The target is a virion structural protein, possibly a single domain of it.

Target sequence: MANTFKVVTKAGVTSADDIYTVAGSTTTVVLGVMVGNTTTGQITATVTLSSDTSNRAGANNEANQDVELVTNAPIPVGGTLELLSGNKVVMETTDVLKLTASGAADIALSIMEIT

Starting binder sequence: SPELERMQERVARLRRKFMRAYVRAAREVEKLFAGDEELGAELLEEFFDIKRELNEQLVAAYGAGDLERVAAVSEEGIRRFQELEAKVARLN

All structures and binding effects here are computed predictions, not measurements.

Problem: Can L44->N, in the binder's second helix, be regarded as beneficial for engaging the target?

Solution: No, it is predicted to be detrimental. L44 rests against the target's F5, whereas the mutant cannot be placed reliably on the target. A polar amide probably makes a poor partner for that aromatic ring. The starting design remains the running best.

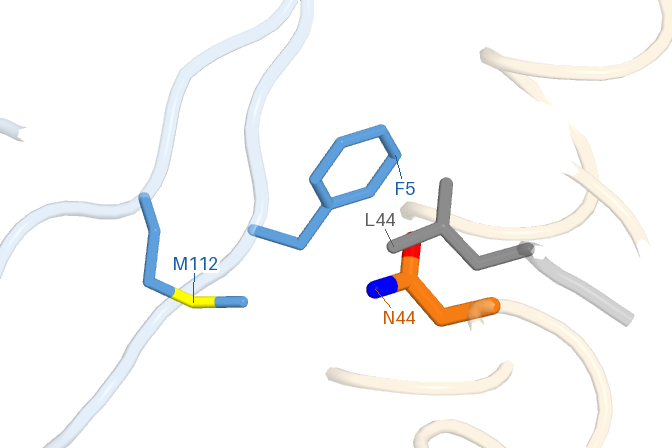
L44->N is shown near target F5 and M112, with the old side chain gray, the new one orange and target residues blue. The close-ups each come from a single predicted structure, whose polar contacts are dashed; the discussion ignores those that don't recur across predictions.

Problem: Is a mutant with Q8->K and R16->K, both in the first helix, expected to keep, gain or lose binding?

Solution: It is likely to gain a great deal. K8 touches target V77, as Q8 did. R16 only grazed target T38, but K16 settles against it and forms a salt bridge with target D106. That charge pair may explain the gain, though the edits' shares cannot be separated. Both are carried into the new running best.

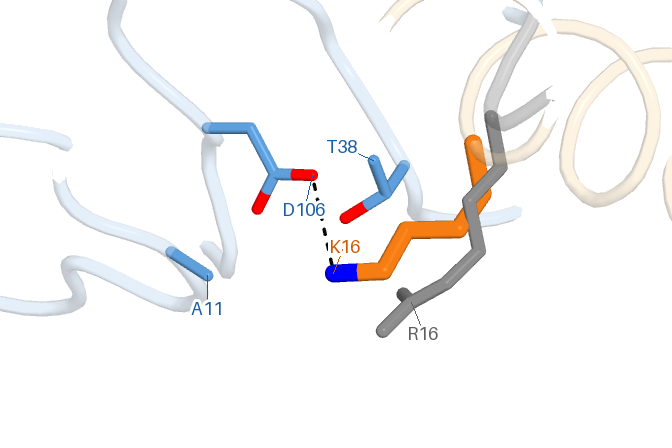
R16->K is shown with target A11, T38 and D106.

Problem: True or false: K51->N, in the second helix, weakens binding relative to the running best.

Solution: True, binding is predicted to weaken. K51 touches target M34 and forms a salt bridge with target E82. The shorter, neutral asparagine keeps only M34, suggesting that the charge pair matters. K51 stays.

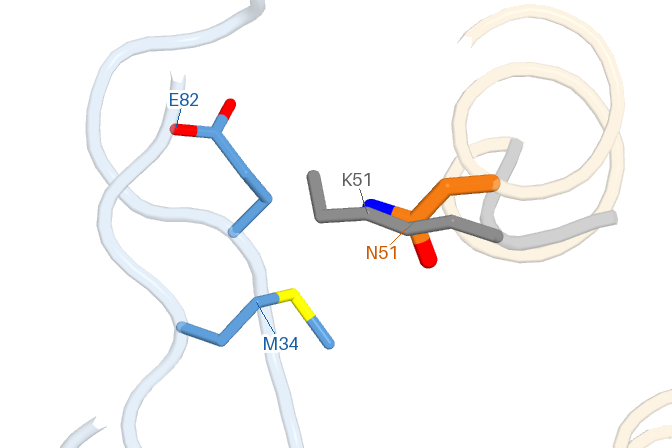
K51->N is shown with target M34 and E82.

Problem: Would N55->Q, one turn further along, strengthen the binder's grip?

Solution: Yes, the modelled grip is stronger. Both amides lie against target E82, so the contacts offer no clear explanation, although glutamine's extra reach may allow a more comfortable fit. Q55 joins the running best.

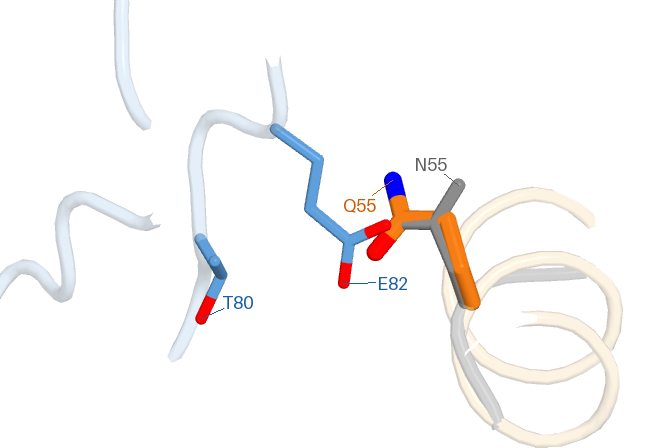
N55->Q is shown with target T80 and E82.

Problem: Can E30->K, in the first helix, be regarded as beneficial?

Solution: No, it is predicted to be highly detrimental. E30 lies along target F5 and K6 and hydrogen-bonds to the backbone of target V7. Lysine retains only F5. It cannot accept a hydrogen bond, and its positive charge may be repelled by K6. The edit is dropped.

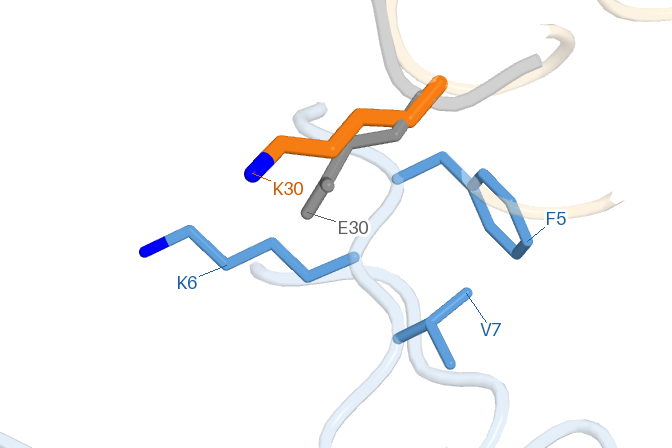
E30->K is shown with target F5, K6 and V7.

Problem: Should we expect M19->W, midway along the first helix, to keep, gain or lose binding?

Solution: Expect a large loss. M19 fits against target G36 and D106. Tryptophan spreads over target M34, V35, G36, I107 and A108 but leaves D106, while binder K8, E9 and V11 lose contacts with the target's loops. The bulky ring may lever that end of the helix away, so M19 stays.

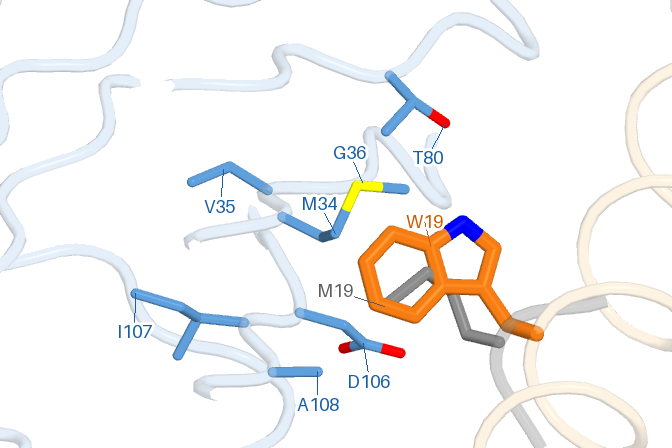
M19->W is shown with target M34, V35, G36, T80, D106, I107 and A108.

Problem: True or false: Y62->W, in the second helix, makes this a weaker binder.

Solution: False; predicted binding barely shifts. Y62 touches target P76 and G79 and hydrogen-bonds to the loop backbone at V77, G78 and G79. Tryptophan keeps only P76, while binder V70 gains contact with target G78. Those hydrogen bonds seem dispensable. The running best is unchanged.

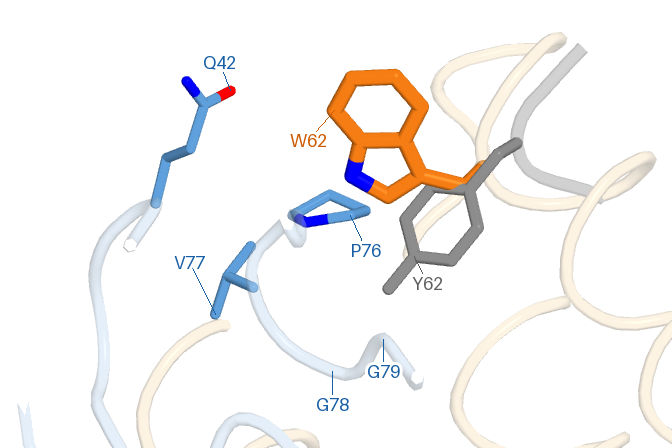
Y62->W is shown with target Q42, P76, V77, G78 and G79.

Problem: Would V70->T, in the third helix, tighten the hold on the target?

Solution: No, computed binding stays roughly where it was. Valine just brushes target G78, and the similarly sized threonine makes fuller contact, but binder Y62 trades two backbone hydrogen bonds for one. These shifts may cancel. The edit is not kept.

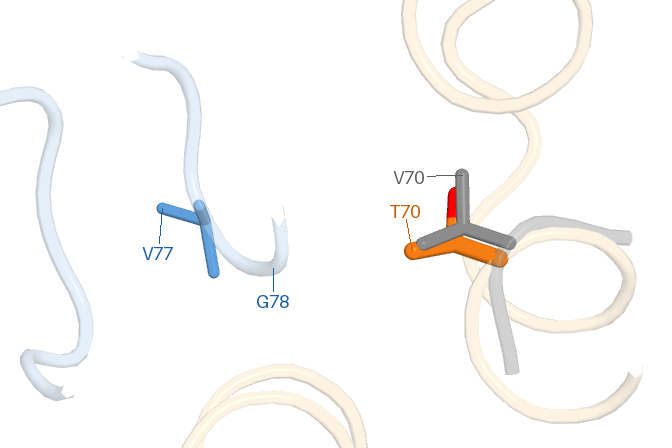
V70->T is shown with target V77 and G78.

Problem: Can F33->L together with Y62->I be considered helpful?

Solution: No, the pair is predicted to be very harmful. Binder F33 spans target N3, F5 and M112, whereas leucine reaches only F5. I62 keeps target P76 but loses G79 and the backbone hydrogen bonds. Since W62 gave up the same contacts harmlessly, suspicion falls on losing the F33 ring, though isoleucine's branched shape could also be responsible. Neither edit is kept.

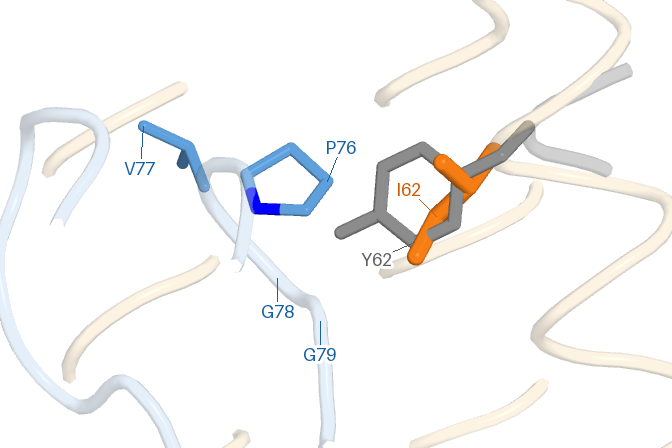
Y62->I is shown with target P76, V77, G78 and G79.

Problem: Is the mutant combining E30->W and F33->H likely to keep, gain or lose binding?

Solution: It is likely to lose a lot. W30 covers target F5, K6 and V7, and its backbone hydrogen bond goes to K6 instead of V7. The smaller, more polar H33 keeps F5 but lets go of target N3 and M112. Either change could be costly, and both are discarded.

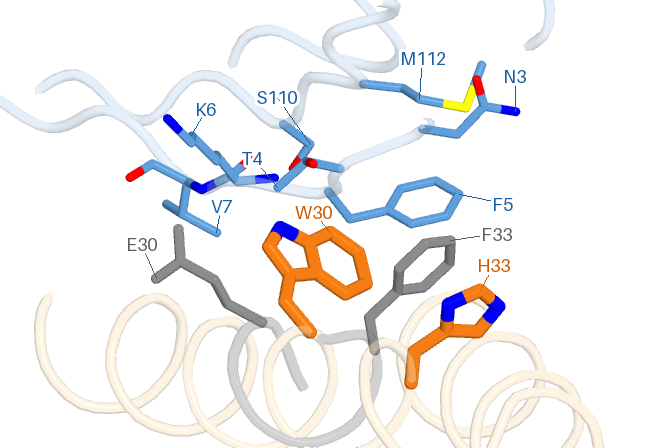
E30->W and F33->H are shown with target N3, T4, F5, K6, V7, S110 and M112.

Problem: True or false: K8->Q with E9->P, early in the first helix, weakens binding.

Solution: True, and the predicted drop is large. K8 touched target V77 and E9 touched target T40; neither replacement holds a lasting contact. Proline lacks the backbone NH that a helix relies on and may distort this stretch, but losing the lysine could contribute too. The running best stands.

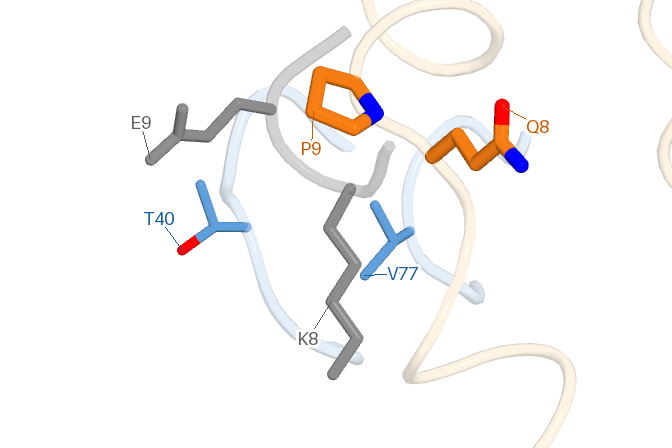
K8->Q and E9->P are shown with target T40 and V77.

Problem: Would K16->M together with F33->D strengthen the grip?

Solution: No, the predicted grip is much weaker, and no reliable bound arrangement emerges. Methionine cannot form K16's salt bridge with target D106, and aspartate brings a charge to where F33 met the hydrophobic target residues F5 and M112. The blame cannot be divided, and neither edit is retained.

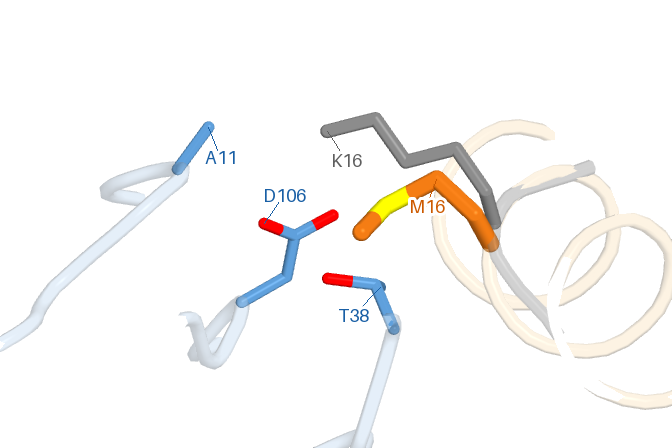
K16->M is shown with target A11, T38 and D106, with the mutant overlaid on the earlier design's pose.

Problem: Can Y62->L be regarded as beneficial for engaging the target?

Solution: Yes, it is predicted to be beneficial. Leucine gives up tyrosine's hydrogen bonds but touches both target P76 and G79, whereas tryptophan and isoleucine kept only P76. Binder V70 also meets target G78. A snug nonpolar fit seems to count for more on this loop than hydrogen bonding. L62 enters the running best.

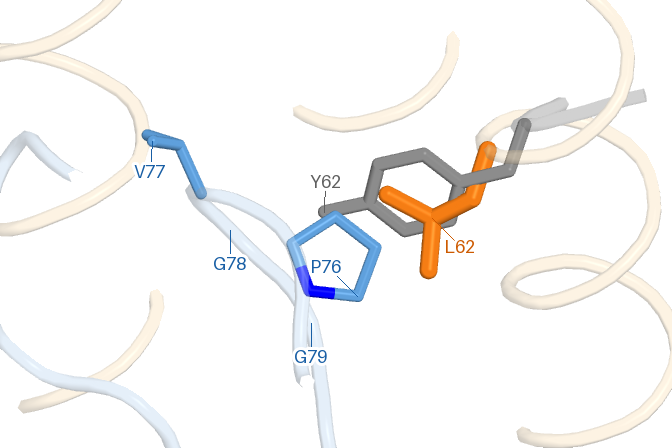
Y62->L is shown with target P76, V77, G78 and G79.

Problem: Is the E30->Q mutant expected to keep, gain or lose binding?

Solution: It is likely to keep it. Glutamine preserves the contacts with target F5 and K6 and the hydrogen bond to the V7 backbone. Set beside the lysine result, this suggests that shape and hydrogen bonding matter here more than negative charge. With no gain, E30 stays.

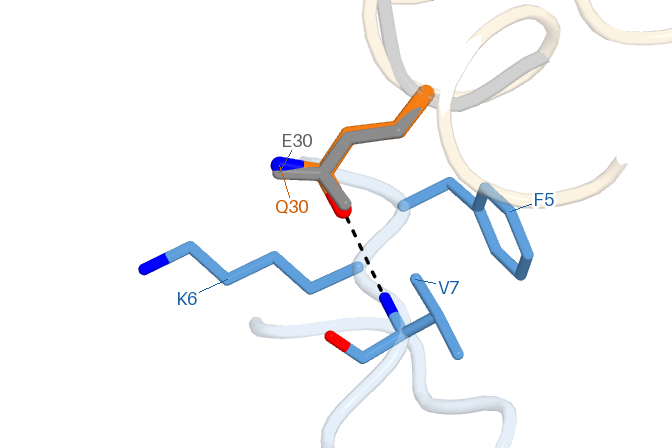
E30->Q is shown with target F5, K6 and V7.

Problem: True or false: K16->L makes this a weaker binder.

Solution: True, it is modelled as much weaker. Leucine still touches target T38 but loses D106 and the salt bridge, and binder R15 and M19 slip off target G36. This single edit isolates the value of K16, whose charge pair probably anchors the region. The lysine is retained.

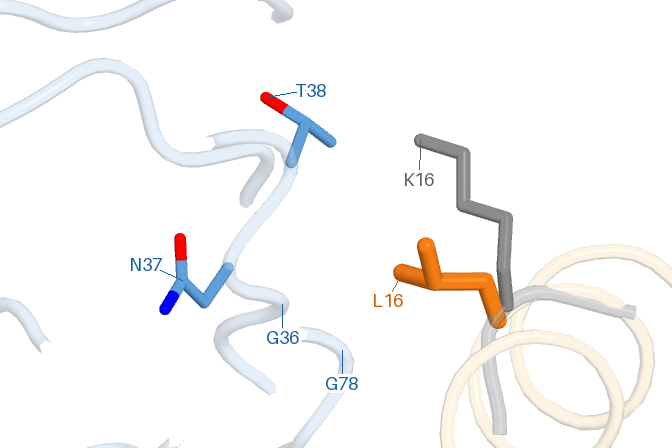
K16->L is shown with target G36, N37, T38 and G78, with the old binder overlaid on the new pose.

Problem: Would E9->Q improve the binder's hold?

Solution: No, predicted binding is about the same. Glutamine touches target T40 just as glutamate does, and binder K8 now reaches T40 too. The charge appears unnecessary, so its removal is unlikely to explain the earlier loss with K8->Q and E9->P. The edit is not carried forward.

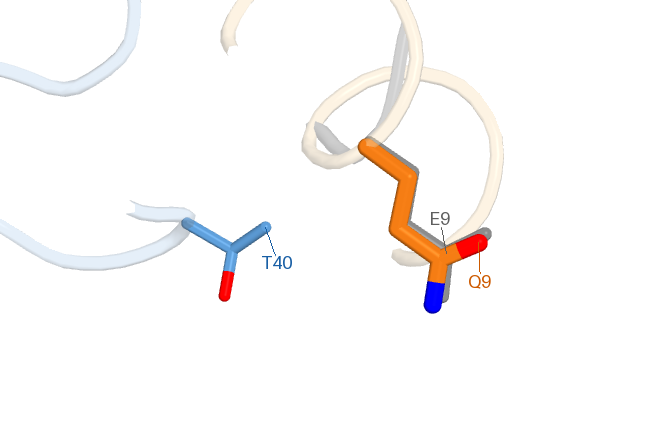
E9->Q is shown with target T40.

The best design overall carries Q8->K, R16->K, N55->Q and Y62->L, and is predicted to bind far better than the start.

Final binder sequence: SPELERMKERVARLRKKFMRAYVRAAREVEKLFAGDEELGAELLEEFFDIKRELQEQLVAALGAGDLERVAAVSEEGIRRFQELEAKVARLN

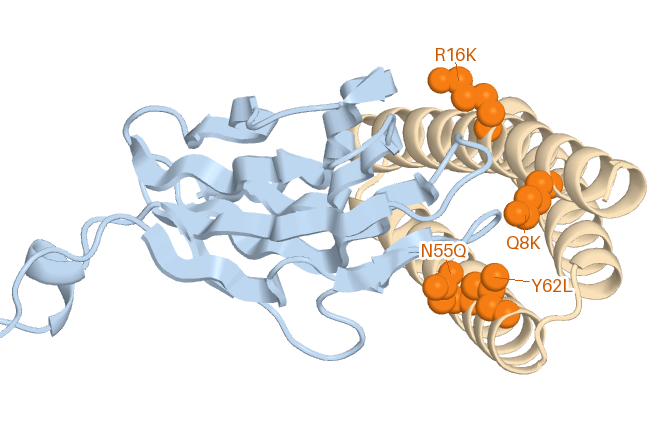
The final complex is shown with the target pale blue, the binder pale orange and the side chains that differ from the start as orange spheres.

The predictions favor a binder that meets the target's two acidic residues with lysines: K16 for D106 and K51 for E82. Around target F5 they favor hydrophobic cover from binder L44 and, judging only from paired edits, F33. Binder position 30 suits glutamate or glutamine, which hydrogen-bond to the target's V7 backbone. Methionine suits position 19 over target G36, glutamine suits 55 beside target E82, and leucine suits 62 against target P76 and G79. Binder positions 9 and 70 tolerate conservative swaps.

The predictions disfavor uncharged replacements for either salt-bridging lysine, asparagine at 44, lysine at 30 and tryptophan at 19. Less certainly, they also argue against shrinking F33 or putting proline at 9.